# Minibinder recognition of an Aspergillus AA1-like domain

A tryptophan, the only one at the site, sits among the strands of the target, an AA1-like domain-containing protein from Aspergillus.

Target sequence: MQLTTTLFGLALSTLSLTSASPISYPSRRDSAALTWHVSNFTTGCSPGGCIYNFNILGVATKNTPGFNTTCSGTTTDSSSDDLVSCQNPLIKSRVKAEPYPLWNVRAEHEWILPGDAEFFAFGETNVTSSTPRFTIPVTEEYGVA

Starting minibinder, 63 residues: MSLEEKDKYFTLKAVERRSTLGIIMIFNYAIEILEENKDSPVELSVYIDKDGDLHIDIKVRRQ

The predicted pose of the binder on its target:
């Protein structure tokens, strides 16, 4: 009953029944998921390994703060998916070698909202070293309160 | 940020659970994600752990 009462909460959202305006913000996005914008993506390799550098921008939404930071580190080819902090410690990233010529870029954004609601968002994509600008779709999101 | 600094942030949050404002923020965020992904399969999981914290996990399935 209590969990089904939570479903009633969703139904109450529909029962607000004013126009679609209450659930539509001024900027309606038909296919827009949260995405991050990478620029200046570069890699440099030597016999001892590869390094990466990039800038990443997240545009703020109603419930997600924006960010603009620089990330760097050494690439990985292990089964470890460890993320390392960018200049902004709420942003983490890693670049992992995939079958040539691809790099898998993964990032995480952590933030806290009022009421000690804590959020995590993750996205990843494959790119090449000749792709200095690209987007990362966010596909996993967690909230804890 | 180092792992120790991240643990410090988590420690500051670990003493509070299911505040009215936090619950509102979590569900408002979930609604935003559902609205943004109307045409995609979305997996949503909601549960309360043994420490009393409310969790919402959202995965968007892309083809």
């Amino acid at each position: 009953m209590q969990l089904t009462t939570t479903l009633f909460g969703l139904a109450l959202s529909t029962l607000s029944l004013t126009s679609a305006s209450p659930i539509s913000y001024p900027s309606r996005r038909d296919s827009a998921a949260l995405t991050w914008h990478v620029s200046n993506f570069t890699t440099g390799c030597s016999p001892g390994g590869c390094i990466y550098n990039f800038n990443i921008l997240g545009v703020a939404t109603k419930n997600t703060p924006g960010f603009n930071t620089t990330c760097s580190g050494t690439t990985t080819d292990s089964s470890s998916d460890d993320l390392v902090s960018c200049q902004n410690p709420l942003i983490k990233s890693r670049v992992k070698a995939e079958p040539y010529p691809l790099w898998n870029v993964r990032a995480e954004h952590e933030w806290i909202l009022p009421g000690d609601a804590e959020f995590f968002a993750f996205g990843e994509t494959n790119v090449t070293s000749s792709t200095p600008r690209f987007t990362i779709p966010v596909t996993e999101e967690y909230g804890v309160a | 940020m180092s792992l120790e600094e991240k643990d410090k942030y988590f420690t500051l949050k670990a003493v509070e659970r299911r505040s009215t404002l936090g619950i509102i923020m979590i569900f408002n965020y979930a609604i935003e994600i559902l609205e943004e992904n109307k045409d995609s399969p979305v997996e949503l999981s909601v549960y309360i752990d043994k420490d009393g914290d409310l969790h919402i996990d959202i995965k968007v399935r892309r083809q």

That tryptophan, W111, shares the site with F119 and the target's last strand, T139 to A145. All structures and binding effects here are computed, not measured. Mutations are made in the binder, and each design is built on and compared with the current lead, the best so far.

## K6D

K6 lies in the first helix, with unknown contacts because the starting binder cannot be reliably placed. With aspartate, predicted affinity is lower. Placement stays uncertain, leaving no structural explanation.

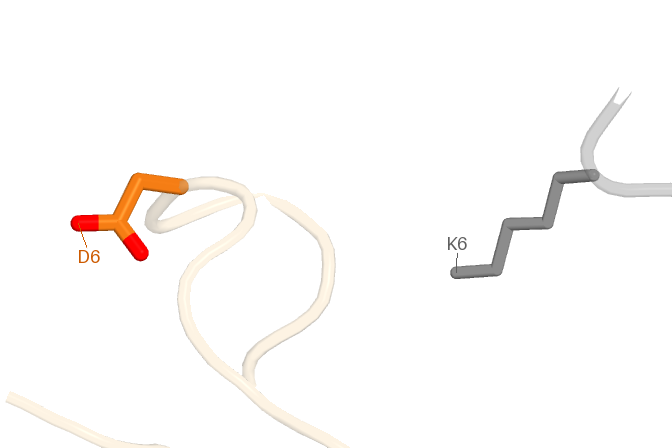
K6D in overlay, with no target residue close enough to draw; close-ups show old side chains gray, new ones orange and target residues blue. The close-ups each come from a single predicted structure, whose polar contacts are dashed; the text follows the consensus of the predictions, so the two can differ.

## R18G

Loop residue R18, also without reliable contacts, becomes glycine. The predicted gain is large, and this design becomes the current lead. The binder now has a defined pose, with G18 grazing target A145. Glycine may relieve crowding or permit a tighter turn.

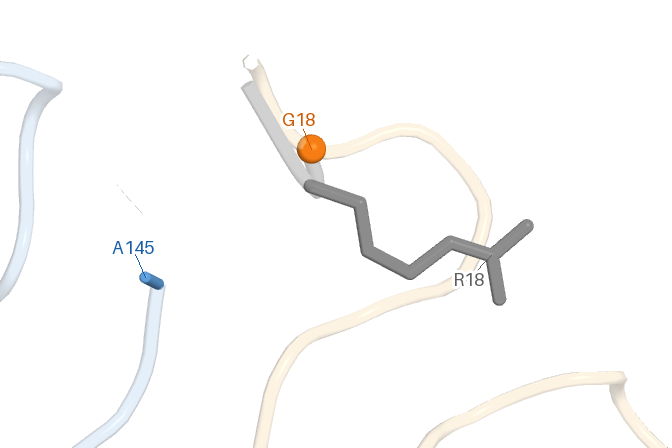
R18G beside target A145.

## L12F

In the first strand, L12 brushes target F119, Y142 and G143. Phenylalanine brings a large predicted loss. It packs against all three and E141, but the pose shifts and binder Y9 loses its backbone hydrogen bonds to target T139 and E141. The added bulk probably disturbs strand pairing.

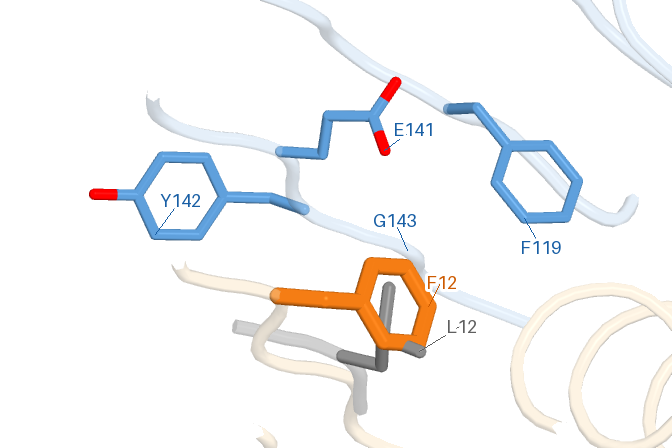
L12F in overlay with target F119, E141, Y142 and G143.

## V15I+G18S+E36N

V15 pairs its backbone with target A145, which G18 grazes, while E36 in the second helix rests on target A32. After the triple mutation, predicted affinity is far lower. S18 hydrogen-bonds to A145 and N36 meets target S31 and A32, but the binder shifts and I15 loses steady contact. No mutation can be singled out.

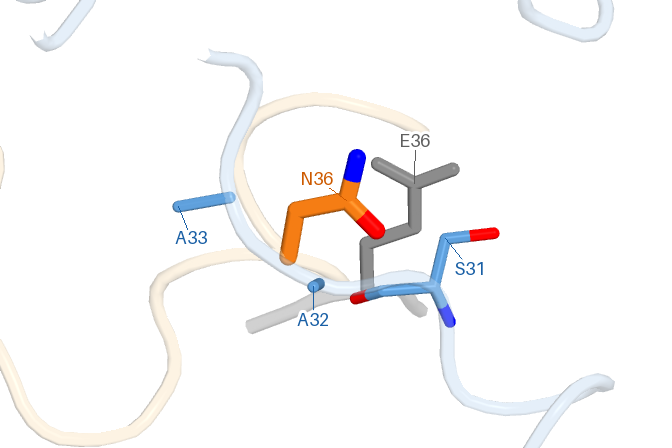
E36N with target S31, A32 and A33.

## Y29D

From the second helix, Y29 packs against target N63, W111, F119 and E141, hydrogen-bonding to the last. Aspartate causes a large predicted loss. In a shifted pose, D29 packs only against F119 and puts its negative charge near E141. Repulsion and lost packing probably both contribute.

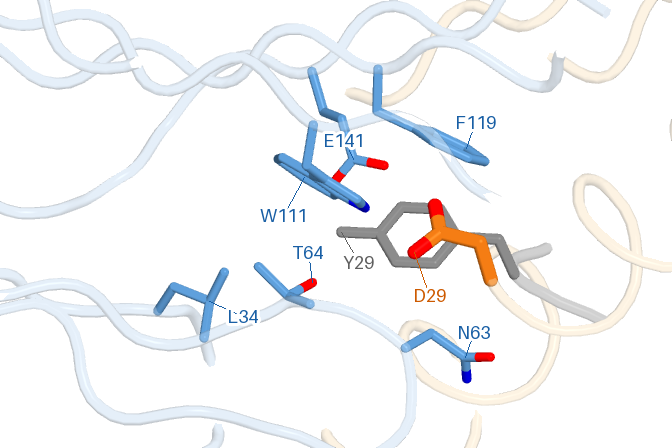
Y29D among target N63, W111, F119 and E141.

## F10Q

F10, in the first strand, lies against target E141. With glutamine, predicted affinity is much lower. No dependable pose remains, suggesting that a hydrophobic side chain here supports the interface or the binder's fold.

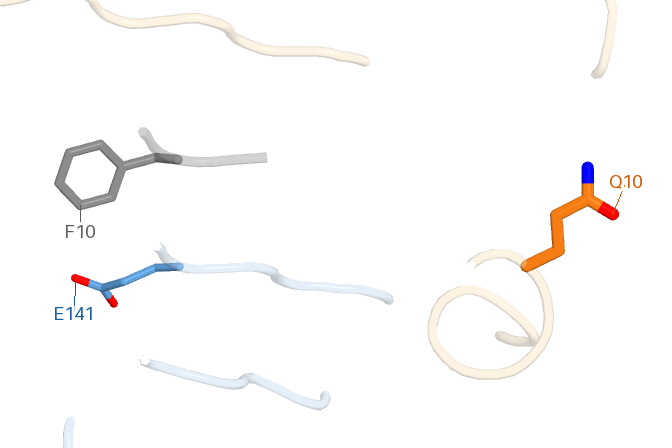
F10Q in overlay with target E141.

## I26Y

I26, in the second helix, contacts target F119, G143, V144 and A145. Tyrosine produces a large predicted loss. The binder can no longer be placed confidently, perhaps because the ring overfills the space between helix and target sheet.

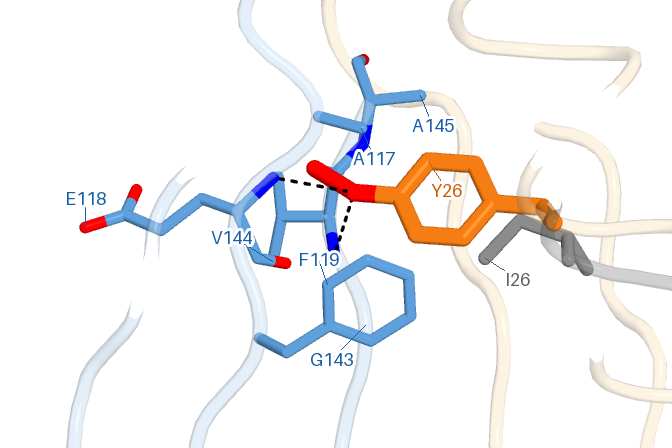
I26Y with target F119, G143, V144 and A145.

## K13R

Strand residue K13 pairs its backbone with target G143 and A145 and touches V144. Predicted affinity is lower with arginine. R13 forms a salt bridge with target E140 and a hydrogen bond with Y142, while its pairing slides to E141 and G143. Binder E36 leaves target A32, but the contacts do not clearly explain the loss.

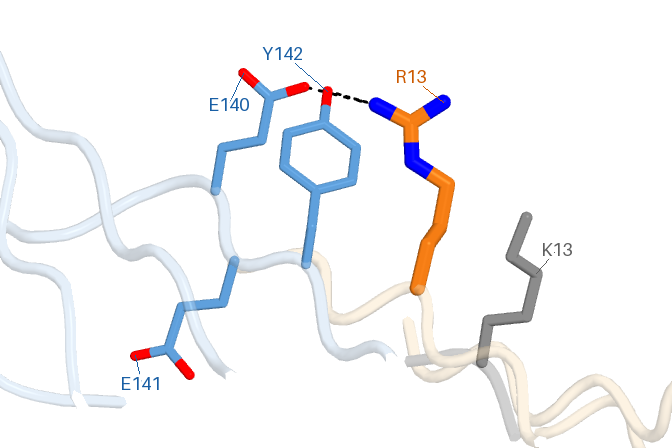
K13R in overlay with target E140, E141 and Y142.

## L21N+I26K+E35Y

Along the second helix, L21 covers target P114 and G115, I26 meets target F119 and G143 to A145, and E35 has no steady partner. Together the mutations give a large predicted loss, and the pose becomes uncertain. Making two hydrophobic contact residues polar is a plausible cause, though their effects are not separated.

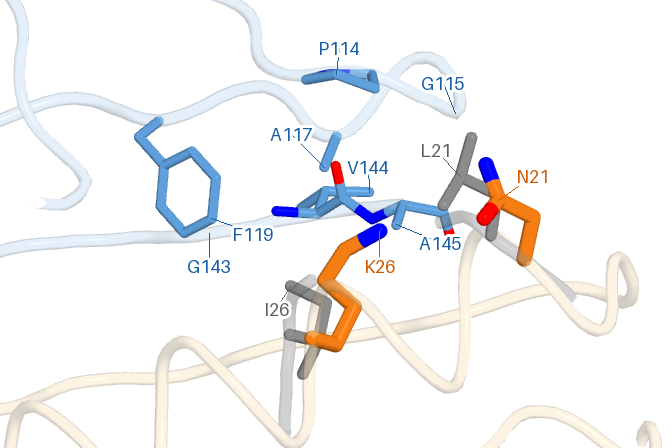
L21N and I26K in overlay with target P114, G115, F119 and V144.

## E16A

E16, at the end of the first strand, has no lasting target contact. Predicted affinity is higher with alanine, making this the current lead. A16 only grazes target A145, but the pose shifts: binder L3 reaches target E124 to N126, while binder Y9 gives up its pairing with target T139. A small side chain may allow this seating.

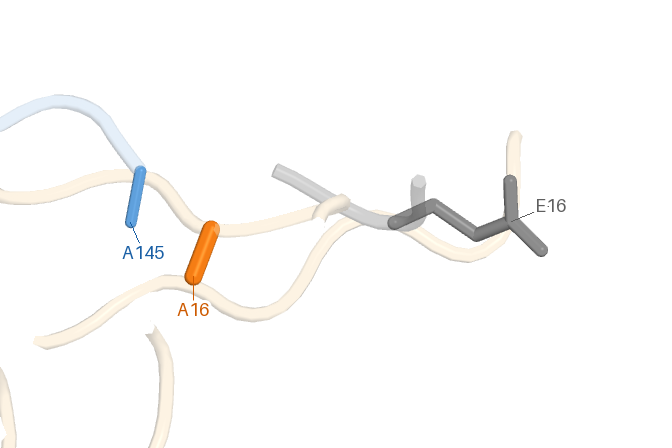
E16A in overlay with target A145.

## K6E+T11K+Q63R

K6 now forms a salt bridge with target E124, near the like-charged target R106. T11 pairs with target T139 and E141, and terminal Q63 brushes target R29. The combination yields a predicted loss. K11 keeps the pairing, but E6 and R63 lack steady partners and binder L3 loses its packing. Removing the salt bridge may loosen the first helix.

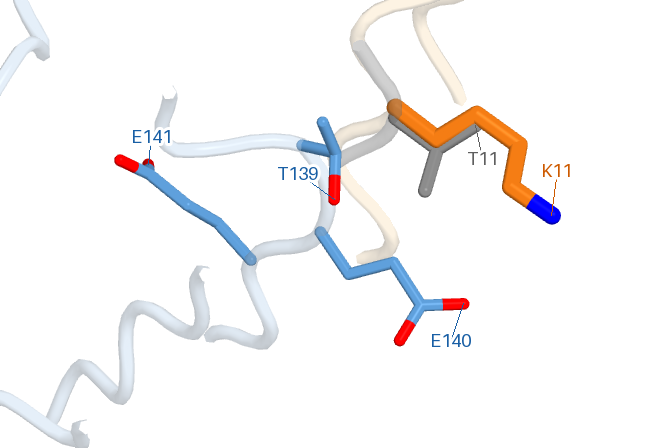
T11K with target T139, E140 and E141.

## F10Q+G18I+N37D

F10 now contacts target A33, V138, T139 and E141, G18 hydrogen-bonds to the backbone of target A145, and loop residue N37 skims target S31 to A33. With all three replaced, predicted affinity is far lower. No reliable pose survives, as with F10Q alone, although the other mutations may contribute.

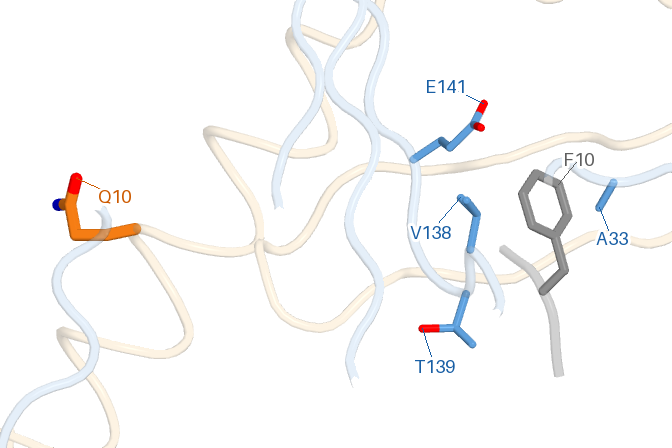
F10Q in overlay with target A33, V138, T139 and E141.

## V15I

V15 now pairs with target G143 and A145. Isoleucine leaves predicted affinity essentially unchanged, and the current lead keeps valine. The pairing persists, and binder I26 gains contact with target F119. Both side chains are β-branched and suit a strand, which probably explains the tolerance.

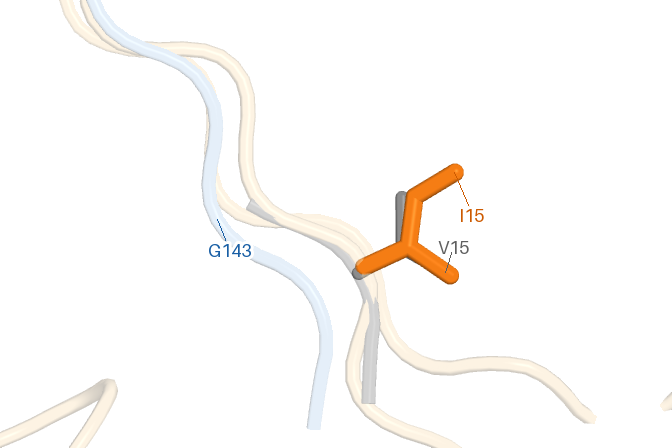
V15I beside target G143.

## A16Y

A16 lightly touches target A145. A large predicted loss follows its change to tyrosine. Y16 finds no steady partner, and the binder shifts, pulling its L3 off target T125 and N126. Alanine thus outranks both glutamate and tyrosine, suggesting a preference for small size.

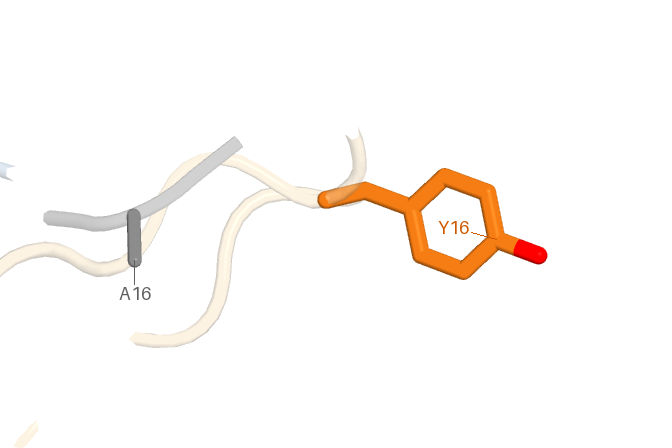
A16Y in overlay, with no target residue close enough to draw.

## D7K+F10I+Y29R

D7, in the first helix, skims target E124, P137 and T139. F10 rests on target A33, V138, T139 and E141, and Y29 on target N63, W111, F119 and E141. The three mutations bring a predicted gain and are carried into the current lead.

K7 hydrogen-bonds to target T125 and packs against P137, while I10 meets target L34, V138 and T139. R29 keeps the contact with target W111 and F119, hydrogen-bonds to T64 and forms a salt bridge with E141. Arginine plausibly suits aromatic rings beside a carboxylate, but credit cannot be assigned to any one mutation.

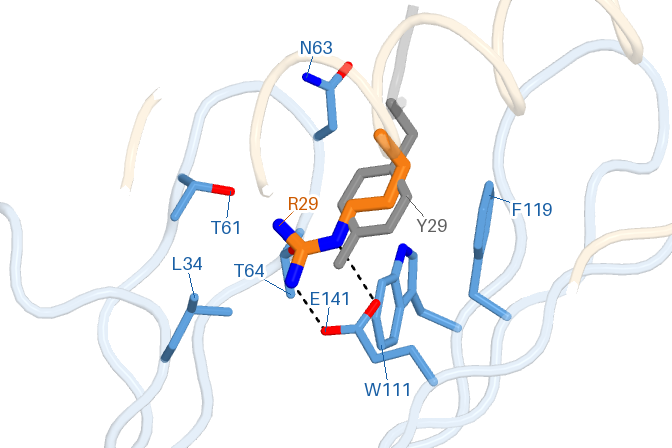
Y29R among target T64, W111, F119 and E141.

## K6Y+K7W+R62Y

K6 grazes target T139, and K7 engages target T125 and P137. Near the binder's end, R62 hydrogen-bonds to target L34, T35 and V138. With three aromatic replacements, predicted affinity is far lower. The pose is different: Y6 and W7 lack steady contacts, and Y62 meets target S31 to A33 and T139. Losing the original hydrogen bonds may be responsible.

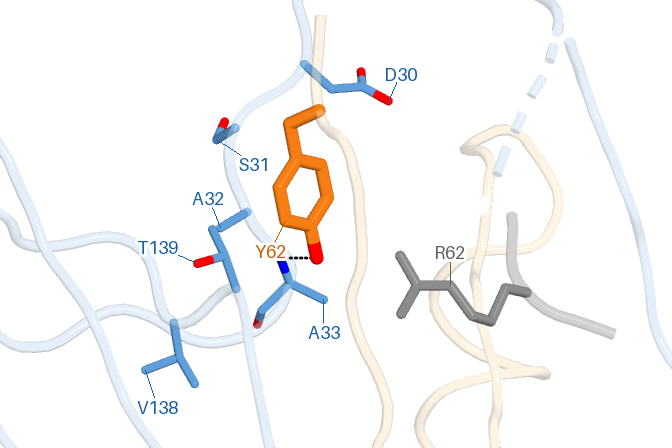
R62Y in overlay with target S31, A32, A33 and T139.

## What this target wants from a binder

The best design is D7K+F10I+E16A+R18G+Y29R, with a confidently modelled interface and far higher predicted affinity than the start.

Final sequence: MSLEEKKKYITLKAVARGSTLGIIMIFNRAIEILEENKDSPVELSVYIDKDGDLHIDIKVRRQ

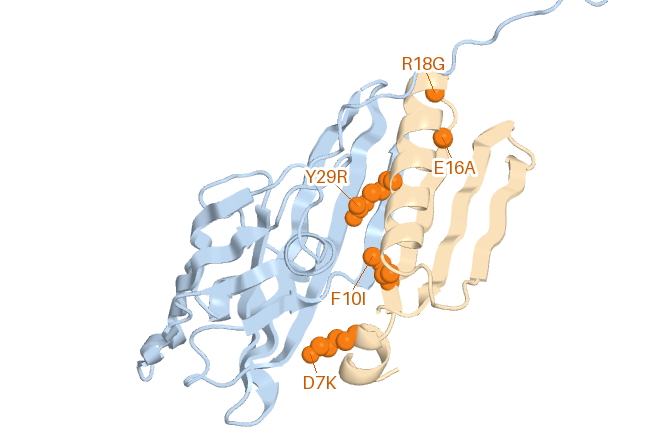
The final complex, target pale blue and binder pale orange, with side chains that differ from the start as orange spheres.

The predictions favor a binder that extends the target's sheet, with T11, K13 and V15 pairing along target T139 to A145. They prefer a hydrophobic residue at binder position 10, leucine over phenylalanine at 12, lysine over arginine at 13, and small residues at 16 and 18, where the strand ends and turns.

On the binder's second helix, they favor nonpolar L21, M25 and I26 over the patch around target P114, F119 and V144. Position 29 is best served by a side chain that reaches target W111 and F119 while bonding to E141, as tyrosine and arginine do. Binder L3, K7, E32, E36 and R62 complete the rim with packing and hydrogen bonds.

The predictions disfavor negative charge at binder position 29, glutamine at 10, and aromatic bulk at 12, 16 or 26, even where, as at 12, the larger side chain touches more of the target.